A phenylalanine on one of its helices is the most distinctive residue of this site on a bacterial peroxiredoxin. It belongs to a largely nonpolar patch, bordered by lysines and acidic side chains.

The target sequence is: MAKKLLIMLVNTDPRNGEELGAPFFQASVAAAMDYEVEVVCTATAGRLMKKGVAEKLVVKEGSPKTVYDFIKEAHEAGVKFLCCSPNLDLFDMTKEDLIPECSGIVGGAYVIEEVMEGDNTKVLSY

The starting binder, a helical miniprotein of 65 residues, is: SEDEEALLREFERELYDAYIEFSDDREYRRRFRELMQKFKNSEDVRPLLEEIEEIVREMEERRAQ

The predicted pose of the binder on its target:
Amino acid sequence: MAKKLLIMLVNTDPRNGEELGAPFFQASVAAAMDYEVEVVCTATAGRLMKKGVAEKLVVKEGSPKTVYDFIKEAHEAGVKFLCCSPNLDLFDMTKEDLIPECSGIVGGAYVIEEVMEGDNTKVLSY
Amino acid sequence: SEDEEALLREFERELYDAYIEFSDDREYRRRFRELMQKFKNSEDVRPLLEEIEEIVREMEERRAQ
Repeated sequence: MAKKLLIMLVNTDPRNGEELGAPFFQASVAAAMDYEVEVVCTATAGRLMKKGVAEKLVVKEGSPKTVYDFIKEAHEAGVKFLCCSPNLDLFDMTKEDLIPECSGIVGGAYVIEEVMEGDNTKVLSY
Repeated sequence: SEDEEALLREFERELYDAYIEFSDDREYRRRFRELMQKFKNSEDVRPLLEEIEEIVREMEERRAQ
């Protein structure tokens, strides 16, 4: 079984796209090494999963590449993006508002289960 | 050692910068995956640093055409 990396976006503010470079890079590196990778978008980062948001954000000022481009590229490499269920209320979203690259909605129980019972699951928090 | 740490820092800096600039390029993504497989197998960082530098030069040439 390949090891799983669970990346928690907790302290990142997506309105400052420079903060997203590191977690997207780490997710892409891990996927390239054939690890199973999930990115849980929680707190303010949950808005990244709402249609229309990430395509208006950049990681590097002046770059033609958007945050959504990075999400699409990571998803194509096998990274699963997950939206935290409280963020749906926080950002006034329904499942229909989620980008297609969002693989699902999870809550705290899922995260605890993965950390405590997941076979070879490791966690990074941003 | 300090020399090995410096090489690793430089490799990671180059790798990150290349990712930010070129991750939308399909050829870059293929080369990136191969490079990460080499790194995972605990290879000497110096050839990997030379390889990422070459990848960047090639990507810059493609963009200029």

Structures and outcomes here are computed rather than measured, and each effect rests on how a predicted model of the interface is rated.

That phenylalanine is the target's F25, and the binder's first helix meets it with L15, Y16 and Y19. The following loop faces the target's K65 and E73, while the second helix covers its V29, A32 and M33.

The first trial is F22A, and predicted affinity decreases sharply. The binder's F22, on the first helix, only grazes the target's K65, yet the alanine variant cannot be placed with confidence. So faint a contact does not explain the result; perhaps the ring supports the binder's own fold.

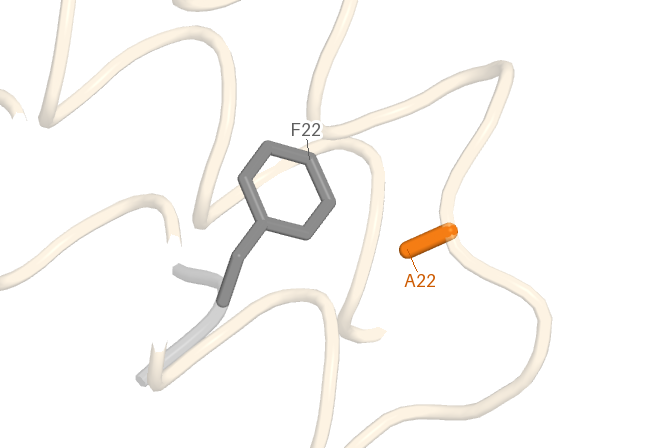
F22A laid onto the earlier pose, with no target residue near enough to draw; close-ups show old side chains in gray, new ones in orange and target residues in blue. Dashes in these pictures mark polar contacts in a single prediction; the text goes by what most predictions agree on, which may be fewer bonds.

With Y16H/E21Y/R33K, predicted affinity again decreases by a wide margin. The smaller histidine keeps the target's F25 but loses its G21, and the new tyrosine rests against the target's K60 where glutamate made a salt bridge. The binder's K33 still pairs with the target's D34, but its D24 loses the bridge to K65. No single edit can be blamed.

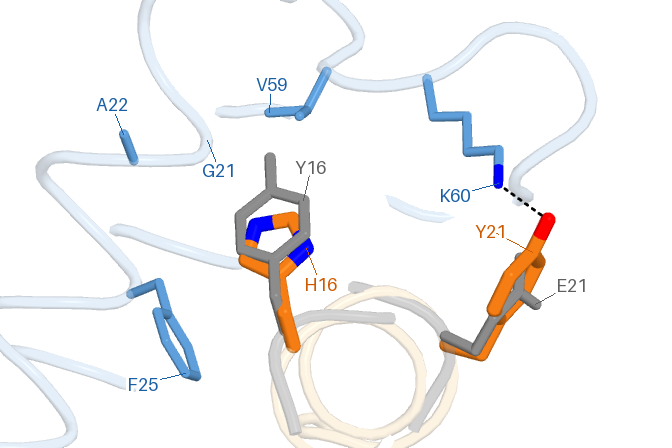
Y16H and E21Y, with the target's G21, F25 and K60.

L15G/F32Y/Q37V also brings a large decrease in predicted affinity. Glycine all but abandons the target's F25, tyrosine no longer packs against its S28, and valine cannot make glutamine's hydrogen bonds to its D34 and A32 backbone. Both interface helices lose contacts, and glycine may also destabilize the first.

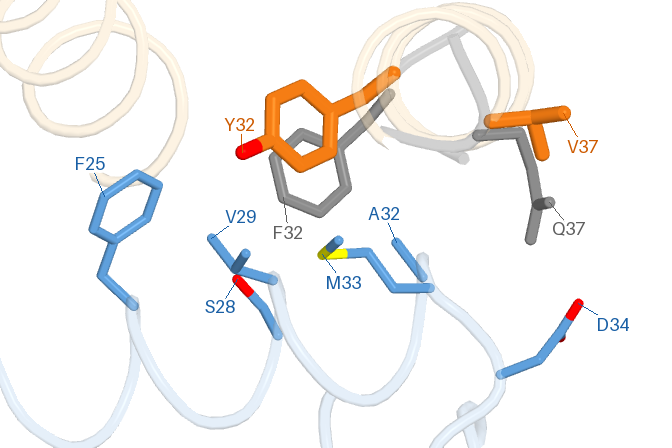
F32Y and Q37V, with the target's S28, V29, A32 and D34.

For E21V/D24P/M36L, predicted affinity decreases steeply. Valine gives up the salt bridge to the target's K60, although its backbone bonds to K65. Proline, in the loop, trades polar contacts with the target's K65 and E73 for packing on K65 and D69, and the shorter leucine misses its M33. The binder's I20 and S23 also lose hydrogen bonds to K65, suggesting a shifted loop.

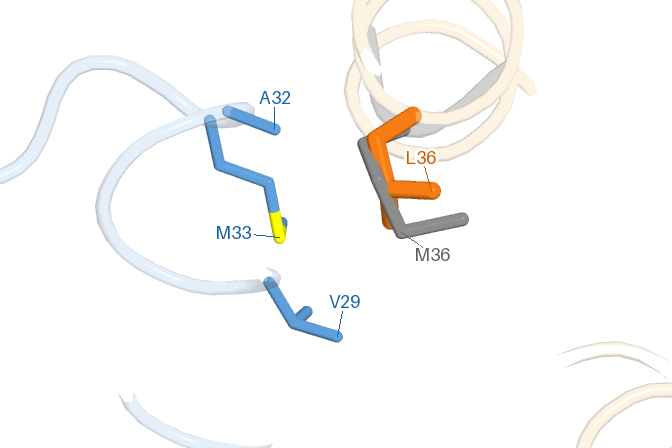
M36L, with the target's V29, A32 and M33.

Y16L/D24E/R33L decreases predicted affinity greatly, leaving no reliable pose. The edits remove the ring lying on the target's G21 and F25, lengthen the acid paired with its K65, and take away the charge facing its D34. Their effects cannot be separated.

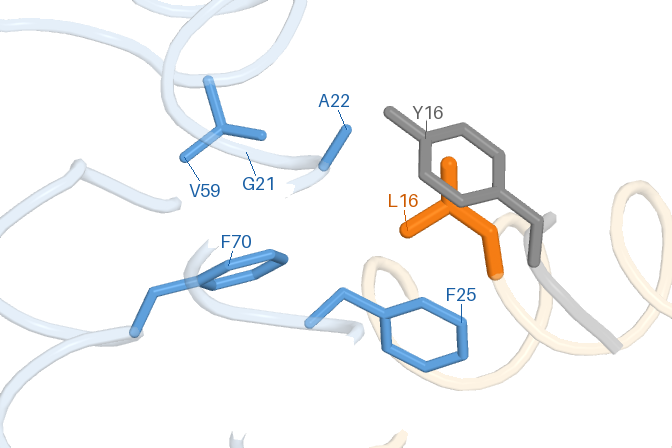
Y16L, with the target's G21, A22 and F25.

S23E alone is enough for a large decrease in predicted affinity. The loop serine hydrogen-bonds to the target's K65 and E73, whereas the glutamate variant has no trustworthy placement. A hydroxyl can serve both a positive and a negative neighbour; a longer, acidic side chain probably crowds the spot and repels E73.

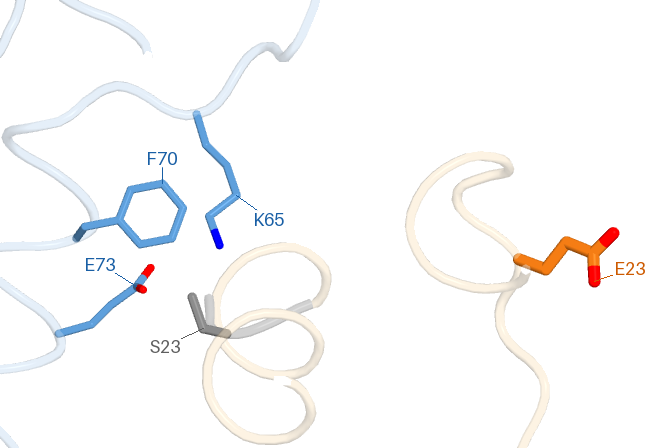
S23E laid onto the earlier pose, with the target's K65, F70 and E73.

With E12W, predicted affinity increases, and this variant becomes the current lead. The glutamate, on the first helix, had no lasting contact with the target, while tryptophan lies against the target's F25 and V29. Its broad ring likely buries more of the nonpolar patch, outweighing the loss of packing between the binder's K40 and the target's M33.

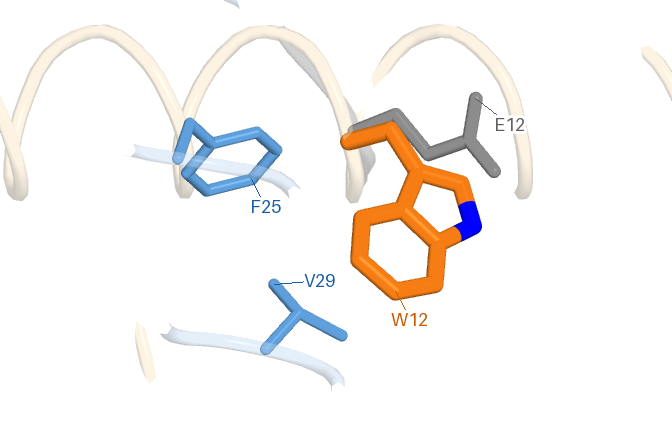
E12W, with the target's F25 and V29.

Predicted affinity decreases when K40Q is made on this lead. Glutamine, on the second helix, keeps lysine's hydrogen bond to the target's M33 backbone, and adds packing on M33 and a hydrogen bond to the target's Y35. Farther away, however, the binder's Y19 loses the target's F24, and its I20 loses F70. The local gain may come at the cost of seating the first helix.

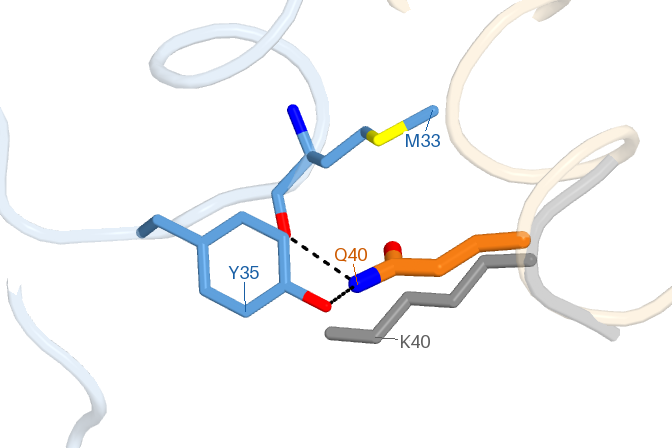
K40Q, with the target's M33 and Y35.

R26K leaves predicted affinity essentially unchanged, and the current lead stays. The arginine, early in the second helix, only brushes the target's E76, and lysine makes no persistent contact. The position seems peripheral enough to accept either base.

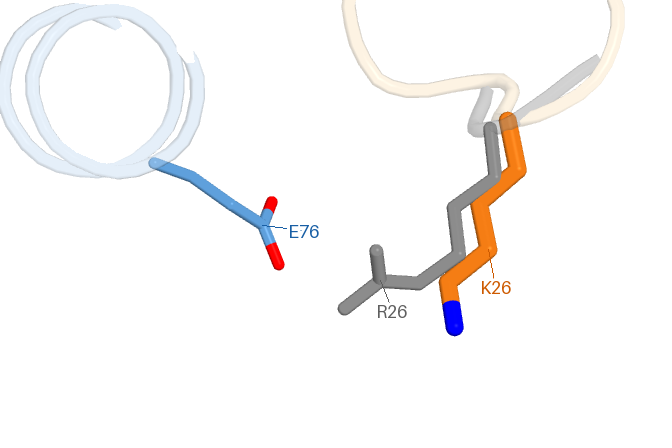
R26K, with the target's E76.

Predicted affinity also holds steady with I20L/D24G/F39V, which is not kept. Leucine packs against the target's V59 and F70, glycine retains the backbone hydrogen bond to its E73, and valine still reaches its M33. The salt bridges to the target's K60 and K65 both disappear, so they seem dispensable here, though the edits may offset one another.

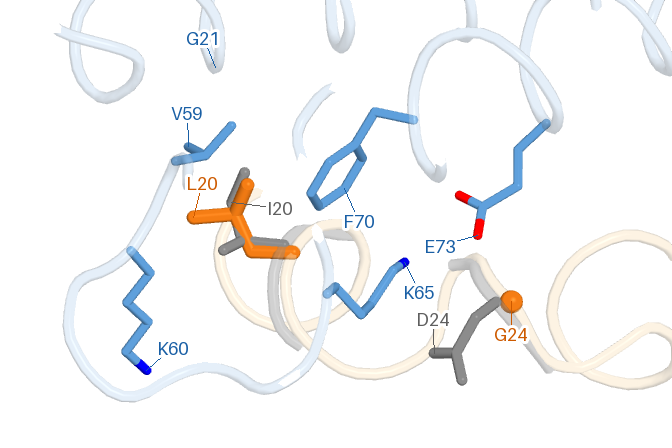
I20L and D24G, with the target's V59, K60, K65, F70 and E73.

R33K on its own makes no appreciable difference to predicted affinity and is set aside. Like arginine, lysine lies against the target's A32 and forms a salt bridge with its D34, as one might expect of another long, positive side chain.

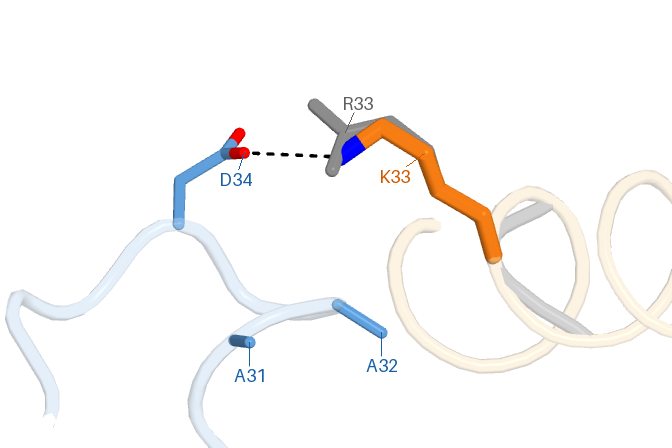
R33K, with the target's A32 and D34.

K40Y decreases predicted affinity. The ring settles against the target's M33 and Y35, but the hydrogen bond to the M33 backbone goes. Elsewhere, the binder's M36 loses M33, and its D24 loses polar contacts with the target's K65 and E73. As with glutamine, reaching Y35 coincides with losses across the interface, hinting that lysine better suits the overall pose.

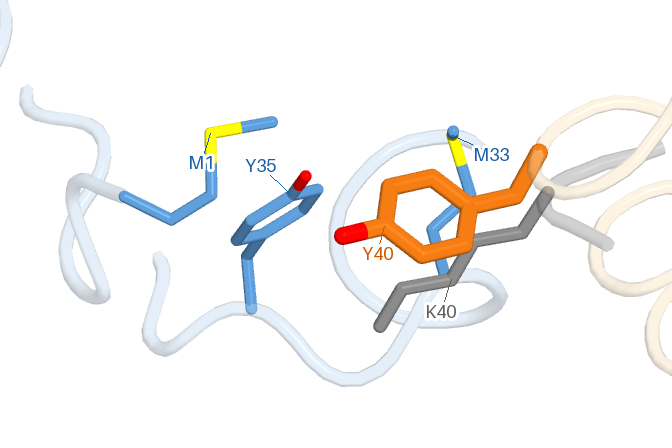
K40Y, with the target's M33 and Y35.

Y19M/E21D/D24Y produces a large decrease in predicted affinity, with no dependable model of the complex. The binder's Y19 had packed among the target's F24, F25, S28 and F70, hydrogen-bonding to S28 and the F24 backbone. Methionine has neither its ring nor its hydroxyl, which makes it a plausible cause, but the acids facing the target's K60 and K65 change too.

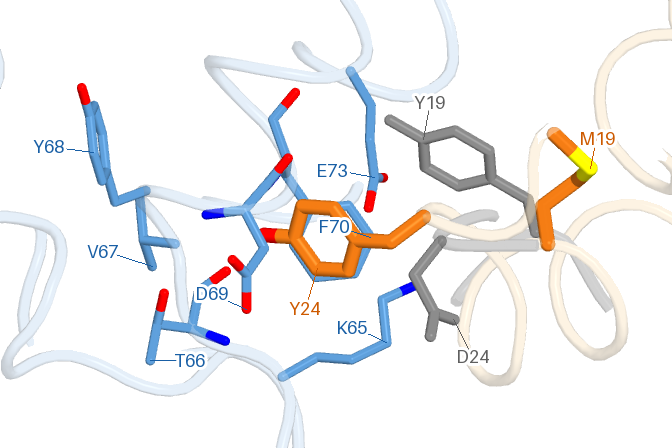
Y19M and D24Y laid onto the earlier pose, with the target's K65, D69, F70 and E73.

With R33K/I52L/M59S, predicted affinity increases, and the current lead takes on all three edits. Lysine stays against the target's A32, now without the salt bridge to its D34. Binder positions 52 and 59, on the third helix, make no sustained target contact before or after, so the contacts do not explain the gain. Since R33K alone was neutral, the third-helix edits may act through the fold, alone or together with it.

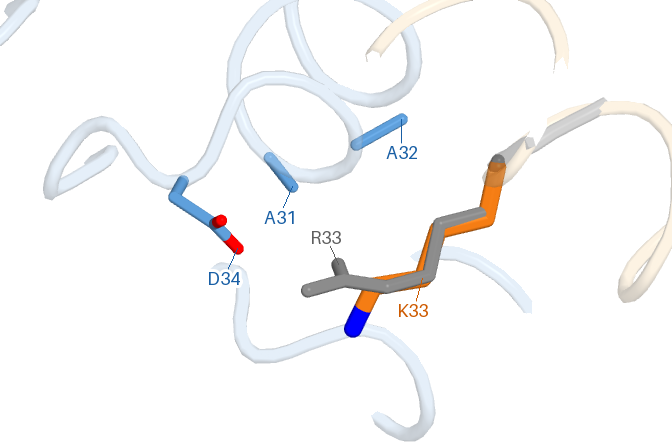
R33K, with the target's A31, A32 and D34.

On that background, Y16L/Q37F/K40M decreases predicted affinity drastically, and the pose becomes uncertain. Leucine removes the ring over the target's G21 and F25, while phenylalanine and methionine cannot supply side-chain hydrogen bonds to its D34 or the backbone of A32 and M33. Every variant replacing the binder's Y16 has fared poorly, though always alongside other edits.

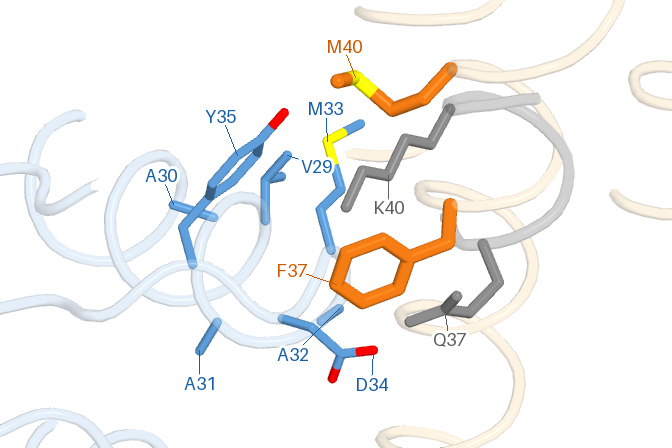
K40M and Q37F laid onto the earlier pose, with the target's A32, M33, D34 and Y35.

Under I20H, predicted affinity decreases. Histidine keeps the target's F70, and gains packing on its G21 and a hydrogen bond to that backbone, but gives up isoleucine's packing on V59 and K60. The salt bridge from the binder's E21 to K60 also breaks. Given that leucine was tolerated in combination, this recess appears to prefer an aliphatic side chain to a polar ring.

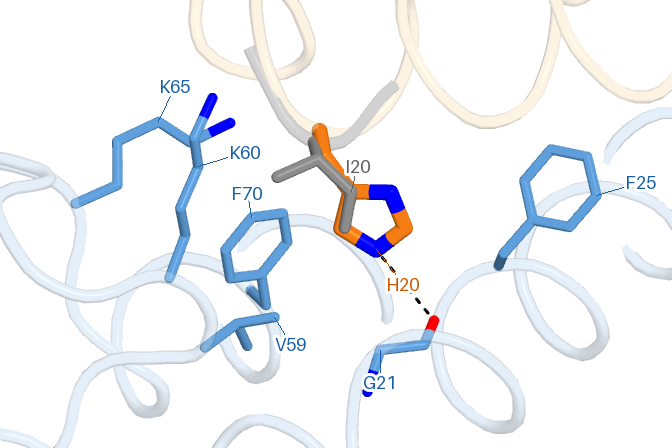
I20H, with the target's G21, V59, K60 and F70.

The best design overall carries E12W/R33K/I52L/M59S. Its interface is modelled with confidence, and its predicted affinity is far above that of the starting binder.

Its sequence is: SEDEEALLREFWRELYDAYIEFSDDREYRRRFKELMQKFKNSEDVRPLLEELEEIVRESEERRAQ

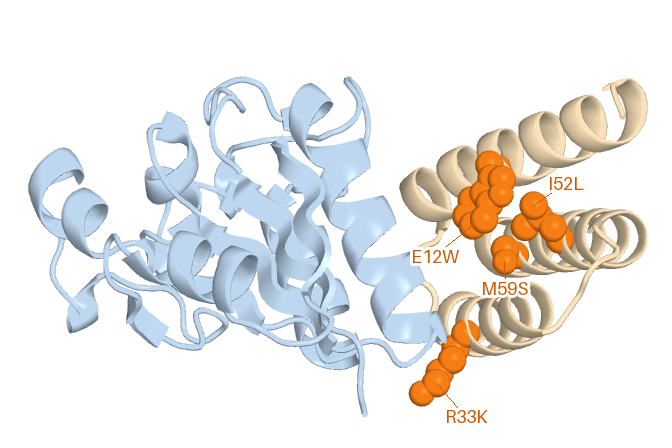
The final complex, with the target in pale blue, the binder in pale orange and side chains that differ from the start as orange spheres.

For this target, the predictions favor broad nonpolar cover of F25 and V29. Tryptophan at binder position 12 has the clearest support, joined by the binder's L15, Y16 and Y19, whose hydroxyl allows hydrogen bonding within the patch. Position 20 suits an aliphatic residue against the target's V59 and F70, and position 23 a small hydroxyl between its K65 and E73. On the second helix, the binder's F32 and M36 cover the target's V29, A32 and M33, with Q37 and K40 hydrogen-bonding to the backbone at that edge. Support for the binder's L15, Y16, Y19, F32, M36 and Q37 comes only from contacts and combined edits.

The salt bridges around the rim look more negotiable, and binder positions 26 and 33 accept lysine or arginine. The predictions argue against glutamate at 23, histidine at 20, glutamine or tyrosine at 40, and trimming the binder's F22 to alanine, however little it touches the target.